Mutating a nanobody against a halobacterial output domain

An exposed phenylalanine on a helix, beside the edge of a β-sheet, marked the binding site on the target, a halobacterial output domain-containing protein from Natronoarchaeum. The binder was a nanobody, mutated in rounds that were each compared with the best design so far, called the working design. All structures and binding outcomes here came from computation, not from experiment.

Target sequence: MDGTHSSAARATSADESPSAGPRSYDVPDGESPSRTVVTAVADALDVDPLSLPPLYDAIDPDALDAFLDSIEGSDHRLTFSYAGVSVEFDGASRLWISRA

Starting nanobody sequence: DVQLVESGGGLVNPGGSLRLSCAASGRISSRRALGWFRQAPGKEREFVVAITRNGVIIDAVSLEGRFTISRDNAKNTVYLQINSLRPEDTAVYYCASGRPNVYYFLSGEPGVDYWGQGTLVTVSS

Structure prediction before any mutation:
């Protein structure tokens, strides 16, 4: 049975975020969490990613990626502020953005 | 010389709140991570939460967001706001200081270089 479902379901763009609550973003397969932080925050603030301060000022991007990889599936949660918003990881595959 | 000084412990009713503070002496660099562990009667000391100088926080999901850490770098002081207190939160709370990277706190004592004397929190039943 070579009927794995992995190749077809990734094209959905139904991104209906509620206007009042925290916004969640999935970390795409093969993308680092640190890169996703920048694009997600830019999207949440409706700004050009190039207008954001360097992520390194808030958290070392390589350290973030290595840490999240090391605690995948554990009870730990990581939170930091970046560009005036709160960023939270509850695992390596999803992040939450809320106003500070 | 005491290097970490906790305060704010006490007796509180279930559902109440407490704010703990911990002042780090000038011998403890403000670049170090600061955090909290707790030890309930008859249990091993367990990690609660830690924060870097830059505000990166690690905590436990099982604590359900009831434990909020904050830090004043100018005073080299860390605070722990504990909300919705439960009898299970009864413990001695220890302030701790370790290497700048909060990830070392997850290793327990090998990642922590300085410990406070602890402050007792008792939640009545």

Residues were numbered sequentially along each chain, not by an antibody scheme. In the starting model, the nanobody's CDR2 and adjoining framework ran along the target's strand, with backbone hydrogen bonds from Ile57, Asp59 and Val61 to target Thr79, Arg77 and Asp75, respectively. The nanobody's Ile58, Tyr103 and Leu106 gathered around the helical phenylalanine, Phe67.

The first round concerned Asp59 to Asn in CDR2, which greatly hurt predicted binding. Aspartate had formed a salt bridge with target Arg77, whereas the neutral asparagine kept only the backbone hydrogen bond. Hydrogen bonds from the binder's Val61 and Ser62 to target Asp75 also disappeared. Removing the charge probably loosened this stretch of the interface.

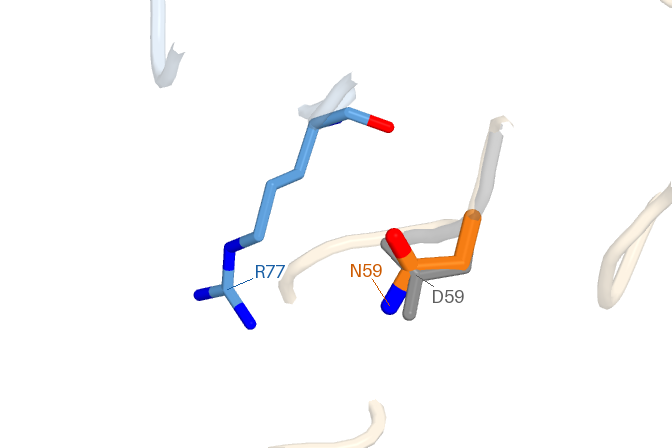
Asp59 to Asn beside target Arg77, with the old side chain in gray, the new one in orange and the target in blue. In every panel, a dashed line is a polar contact in that particular model; some don't hold up in repeat predictions, and the text doesn't count them.

When Leu106 to Val was made in CDR3, predicted recognition of the target improved. Valine retained leucine's contacts with target Phe67 and His76 and added one with Glu72, although the binder's Val61 and Ser62 lost hydrogen bonds to Asp75. The shorter side chain may have fitted more easily between helix and strand. Val106 entered the working design.

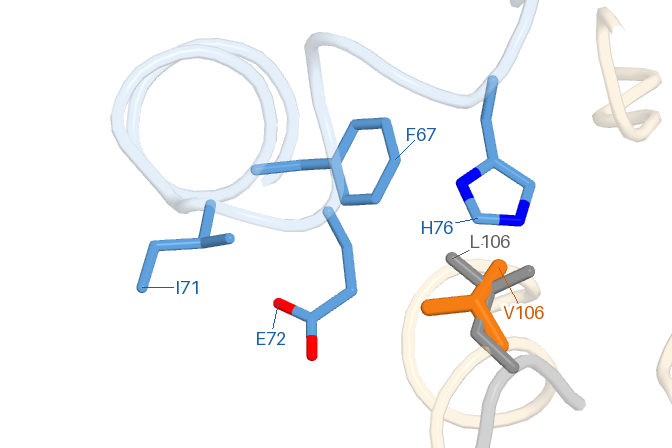
Leu106 to Val among target Phe67, Ile71, Glu72 and His76.

The computed outcome for Asn54 to Met with Asp59 to Gly, both in CDR2, was a loss against the working design. Methionine rested on target Ala58, which asparagine had only grazed. Glycine kept the backbone bond to target Arg77 but gave up the salt bridge and side-chain packing, which plausibly outweighed the new contact.

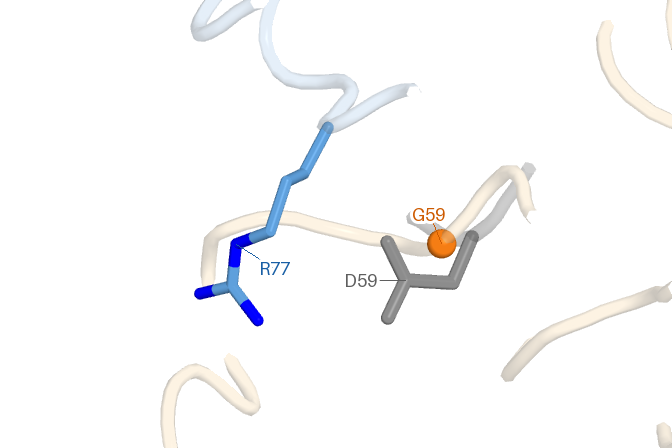
Asp59 to Gly beside target Arg77.

With Ile58 to Asn and Asp59 to Ser, the binder was predicted to hold the target far less tightly. Asn58 stayed against target Phe67 and His76 and gained a hydrogen bond to the latter, while Ser59 lost the salt bridge to Arg77. In CDR3, Tyr104 replaced Tyr103 against Phe67, and Val106 left His76. Both the missing charge and a polar amide in a hydrophobic cluster may have contributed.

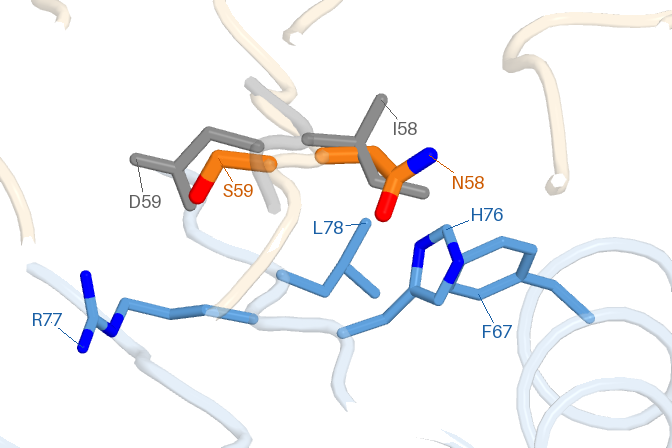
Ile58 to Asn and Asp59 to Ser near target Phe67, His76, Arg77 and Leu78.

The next round concerned Asp59 to Gly with Val106 to Leu, a pairing that badly hurt predicted binding. The model could not place the binder reliably, so no new contacts could be read. The pair removed the charge facing target Arg77 and reversed the earlier gain beside Phe67, and the two costs may have compounded.

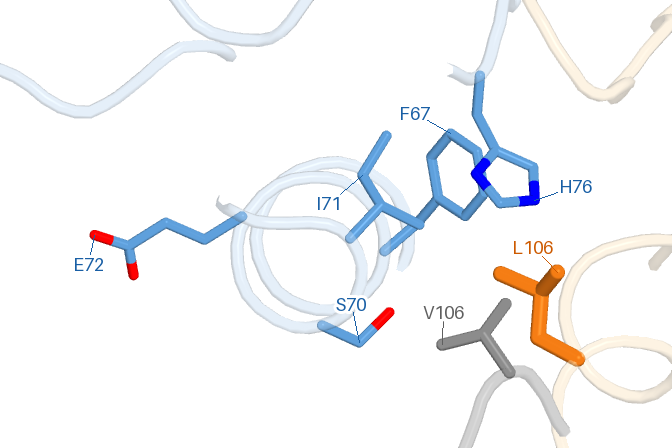
Val106 to Leu among target Phe67, Ser70, Ile71, Glu72 and His76.

When Val56 to Leu in CDR2 was combined with Val106 to Leu, modelled recognition deteriorated sharply. Leu56 kept valine's contacts with target Ile59 and Leu78 but not Phe80. Leu106 lost target Glu72, and the binder's Tyr103 came away from Ala63. Because leucine had already proved the poorer choice at 106, the share due to Leu56 was uncertain.

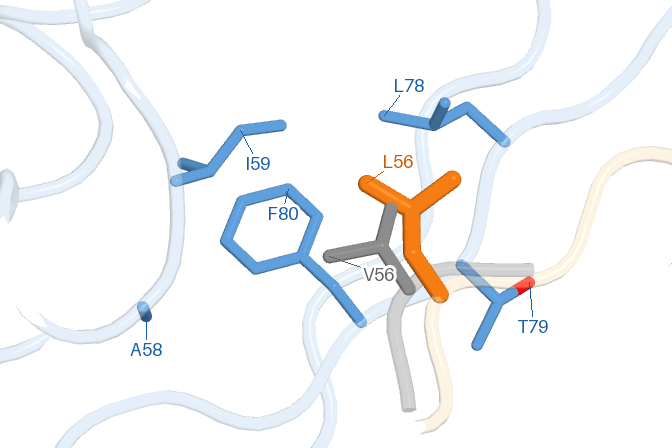
Val56 to Leu near target Ile59, Leu78 and Phe80.

For Ile57 to Glu in CDR2, the predicted outcome was essentially a wash. Both residues made the same backbone hydrogen bond with target Thr79. Strand pairing uses main-chain atoms, which probably explained why so different a side chain was tolerated. The working design kept isoleucine.

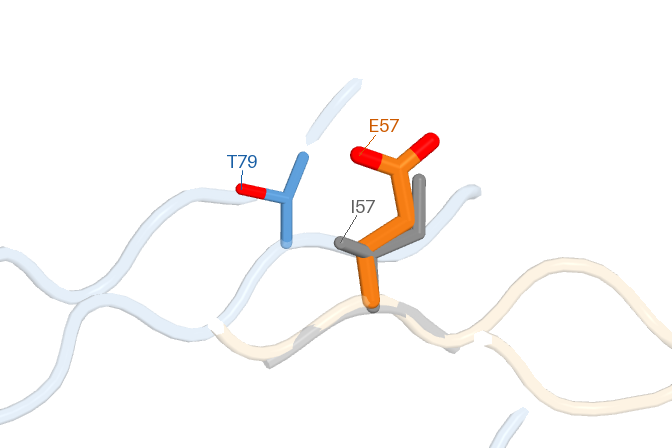
Ile57 to Glu beside target Thr79.

With Tyr103 to His in CDR3, the binder appeared in the model to bind less tightly. Tyrosine had spanned target Ala63, Phe67 and Leu78, whereas histidine touched only Phe67. The smaller, more polar ring presumably covered this hydrophobic patch less well.

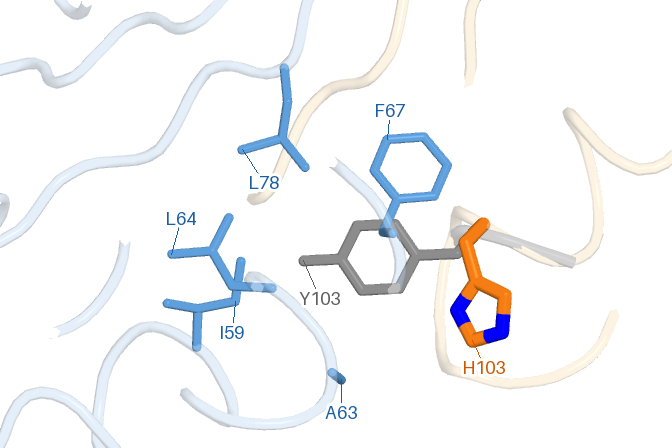
Tyr103 to His facing target Ile59, Ala63, Leu64, Phe67 and Leu78.

The following round paired Asp59 to Lys with Val106 to Ser, which greatly hurt predicted binding. Lysine still lay against target Arg77 and kept the backbone bond, but put a positive charge where the salt bridge had been. Serine held none of valine's contacts with target Phe67, Glu72 and His76, while the binder's Tyr104 moved onto Phe67. Charge repulsion and lost packing were both plausible causes.

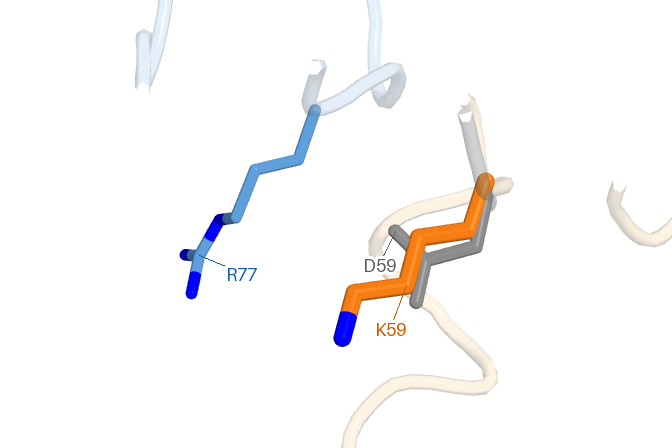
Asp59 to Lys beside target Arg77.

Once Val56 to Met was made, computed recognition deteriorated. Methionine kept target Ile59 and Leu78 but exchanged Phe80 for Phe67. In CDR3, Val102 gained contact with Phe67 and Tyr103 lost Ala63. The long, flexible side chain seemed to disturb the neighboring packing that compact valine had allowed.

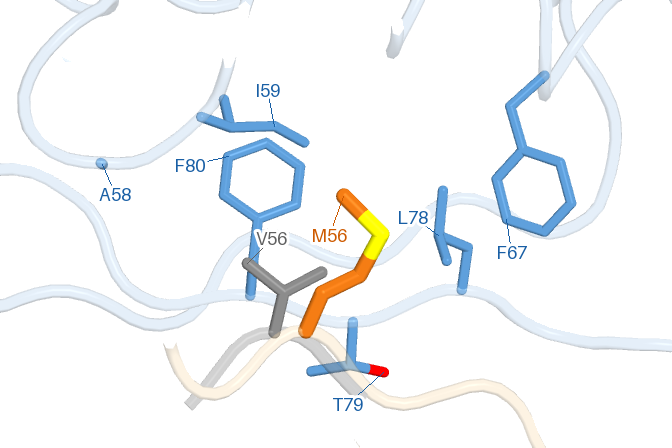
Val56 to Met near target Ile59, Phe67, Leu78 and Phe80.

The predicted result of Tyr103 to Glu, relative to the working design, was a loss. Like histidine, glutamate retained target Phe67 but lost Ala63 and Leu78. A carboxylate is costly to bury against nonpolar residues, and the result again suggested that this patch suited a large hydrophobic ring.

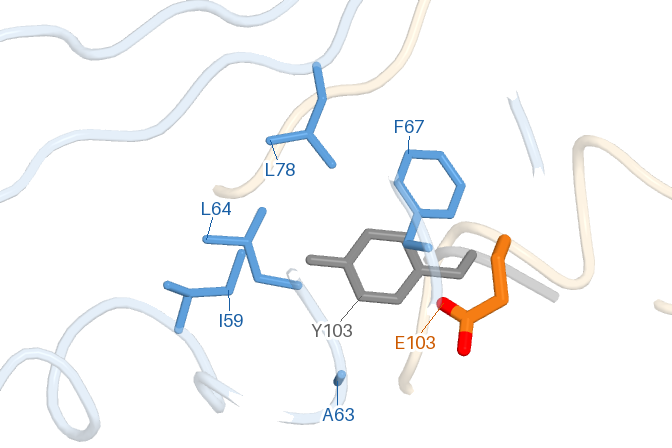
Tyr103 to Glu facing target Ile59, Ala63, Leu64, Phe67 and Leu78.

With Val56 to Asn, the binder was expected to bind far less tightly. No dependable bound arrangement emerged. Valine had sat against target Ile59, Leu78 and Phe80, whose side chains offer an amide no hydrogen-bond partners. As asparagine is close to valine in size, polarity was the likelier problem.

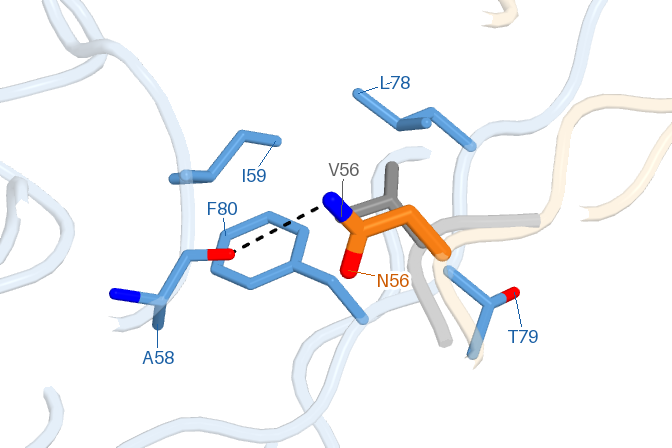
Val56 to Asn near target Ile59, Leu78 and Phe80.

Gly55 to Asp in CDR2 and Ser107 to Arg in CDR3 came next, and together they hardly changed predicted binding. Position 55 remained at the fringe of target Thr79 and Phe80. Arginine packed against target Glu72, which serine had only brushed, and formed a salt bridge with it. Ion pairs at an exposed rim often add little, which may have applied here. Neither mutation was kept.

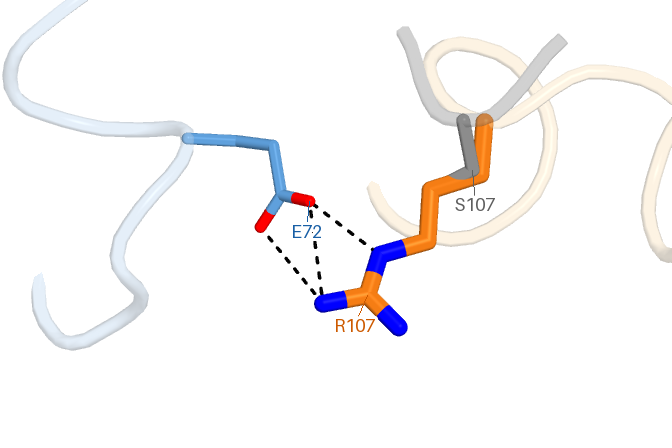
Ser107 to Arg beside target Glu72.

When Asp59 to Gly and Tyr103 to Gly were made together, predicted recognition deteriorated severely. The model found no convincing placement for the binder. The pair stripped away both the charge facing target Arg77 and the ring covering Ala63, Phe67 and Leu78, and the glycines may also have made the loops more flexible.

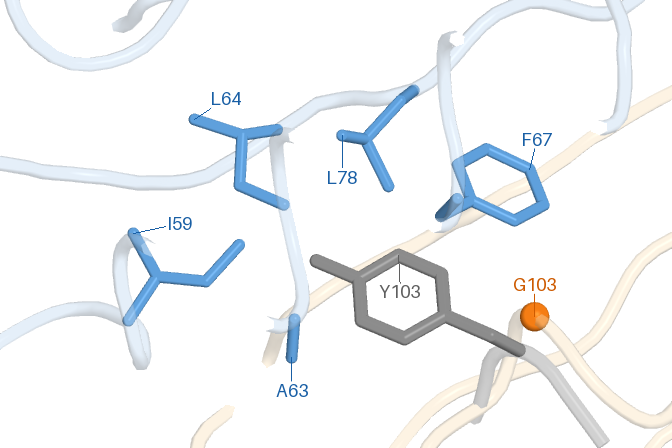
Tyr103 to Gly facing target Ile59, Ala63, Leu64, Phe67 and Leu78.

For Ile58 to Leu with Asp59 to Asn, the computed outcome was about even with the working design. Asparagine again lost the salt bridge to target Arg77, while leucine kept Phe67 and His76 and also reached Leu78. Asn59 alone had been very costly in the starting design, so the extra packing, or the presence of Val106, may have compensated. The salt bridge was thus not always essential in the models. The pair was not adopted.

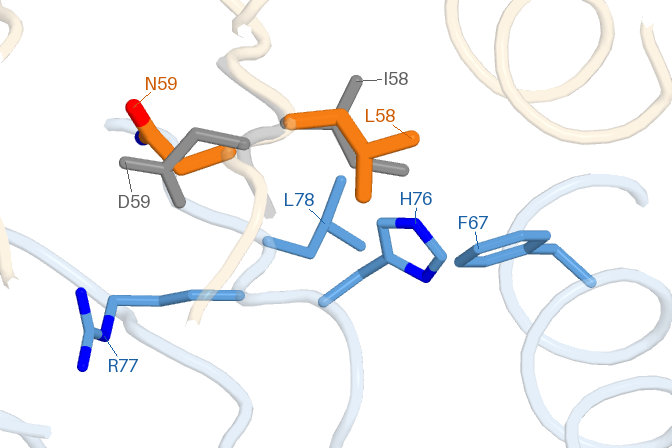
Ile58 to Leu and Asp59 to Asn near target Phe67, His76, Arg77 and Leu78.

With Val56 to Ile and Ile58 to Val, the binder was predicted to bind about as tightly as before. Ile56 kept target Ile59 and Leu78 but lost Phe80, while Val58 added Leu78 to the contacts with Phe67 and His76. Both positions stayed hydrophobic and β-branched, and their opposite changes in size may have balanced. The working design was unchanged.

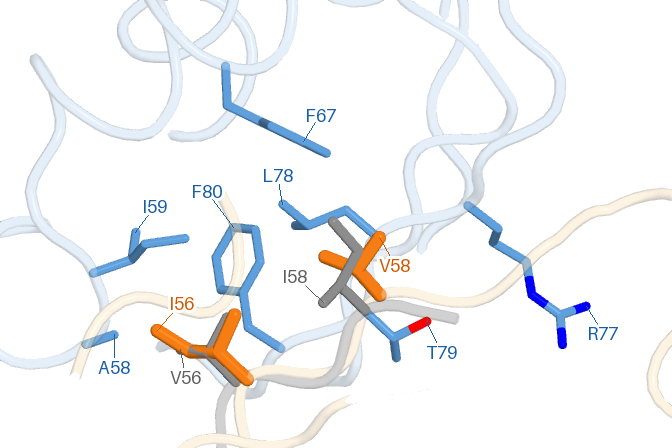
Val56 to Ile and Ile58 to Val near target Ile59, Phe67, Leu78 and Phe80.

The next round joined Asn54 to Lys with Tyr103 to Phe, which helped predicted binding. Phenylalanine kept tyrosine's contacts with target Ala63, Phe67 and Leu78 and added Leu64. Lysine only skimmed target Tyr56, Asp57 and Ala58. Losing the hydroxyl may have let the ring settle deeper, and lysine may have suited the nearby acidic Asp57, but neither was tested alone. Both joined the working design.

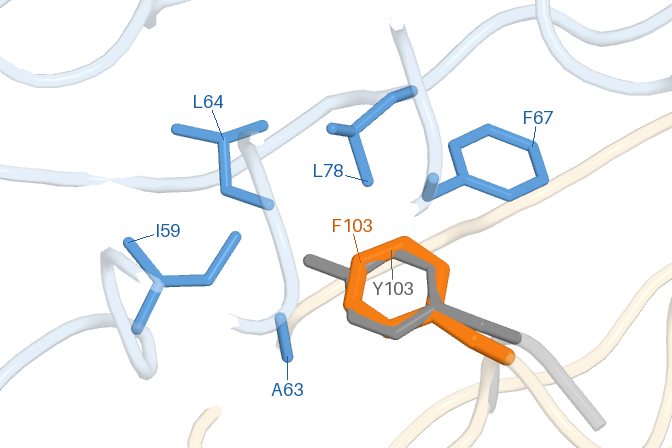
Tyr103 to Phe facing target Ile59, Ala63, Leu64, Phe67 and Leu78.

When Thr52 to Asp in CDR2 and Pro110 to Gly in CDR3 were made, modelled recognition improved. Neither position touched the target consistently before or after, but the binder's Lys54 gained a hydrogen bond to the backbone of target Tyr56. An indirect change in loop shape was possible, though the contacts did not reveal which mutation mattered. Both were carried forward.

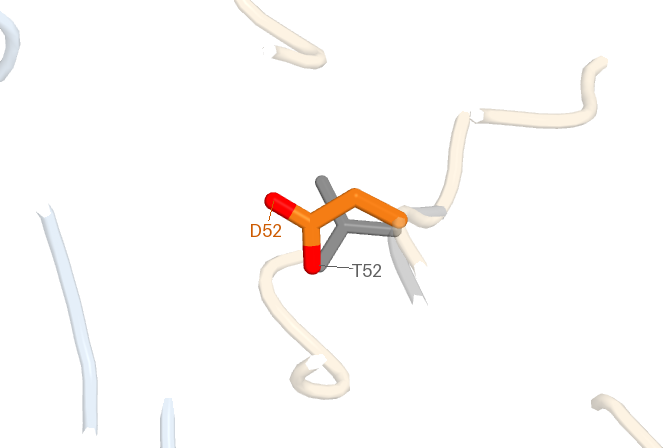
Thr52 to Asp, with no target residue close enough to be drawn.

The predicted outcome for Asn101 to Ser in CDR3 was close to neutral. Asparagine had only brushed target Ala63, and serine made no lasting contact, so there was probably little to lose. Asn101 was retained.

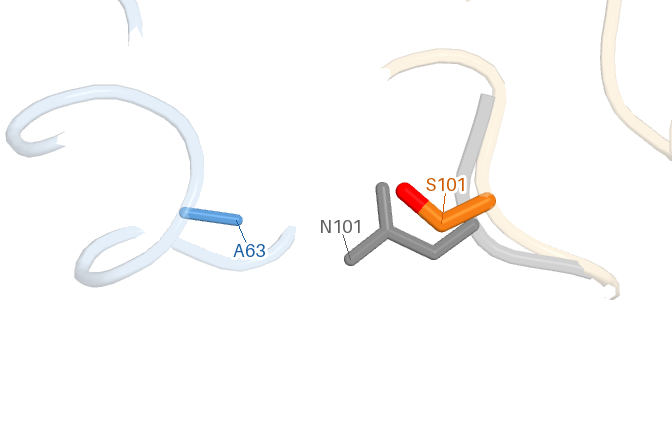
Asn101 to Ser near target Ala63.

The best design overall carried Thr52 to Asp, Asn54 to Lys, Tyr103 to Phe, Leu106 to Val and Pro110 to Gly. Its predicted binding was far better than that of the starting nanobody, and its interface was modelled with confidence.

Final nanobody sequence: DVQLVESGGGLVNPGGSLRLSCAASGRISSRRALGWFRQAPGKEREFVVAIDRKGVIIDAVSLEGRFTISRDNAKNTVYLQINSLRPEDTAVYYCASGRPNVFYFVSGEGGVDYWGQGTLVTVSS

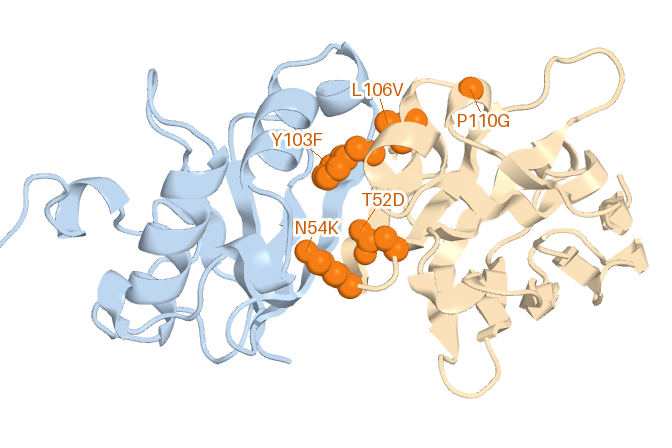
The final complex, with the target in pale blue, the binder in pale orange and the side chains that differ from the start as orange spheres.

The predictions favored a binder that paired with the target's strand and covered the hydrophobic surface around Phe67. Binder residues 57, 59 and 61 supplied the backbone hydrogen bonds, and framework Phe47 rested on target His76. Position 57 accepted either isoleucine or glutamate. Position 59 did best as aspartate opposite target Arg77, and its replacement was tolerated only in the variant that also carried Leu58.

For packing, the models preferred a compact hydrophobic residue at binder position 56, against target Ile59 and Phe80, and an aliphatic one at 58, against Phe67, His76 and Leu78. They favored a large aromatic ring at 103, where phenylalanine ultimately reached target Ile59, Ala63, Leu64, Phe67 and Leu78, and valine over leucine at 106. Lys54, Asp52 and Gly110 were favored only as parts of pairs. The predictions argued against polar residues at these packing positions, methionine at 56, and glycine, serine or lysine at 59, and they showed no clear reward for an added salt bridge to target Glu72.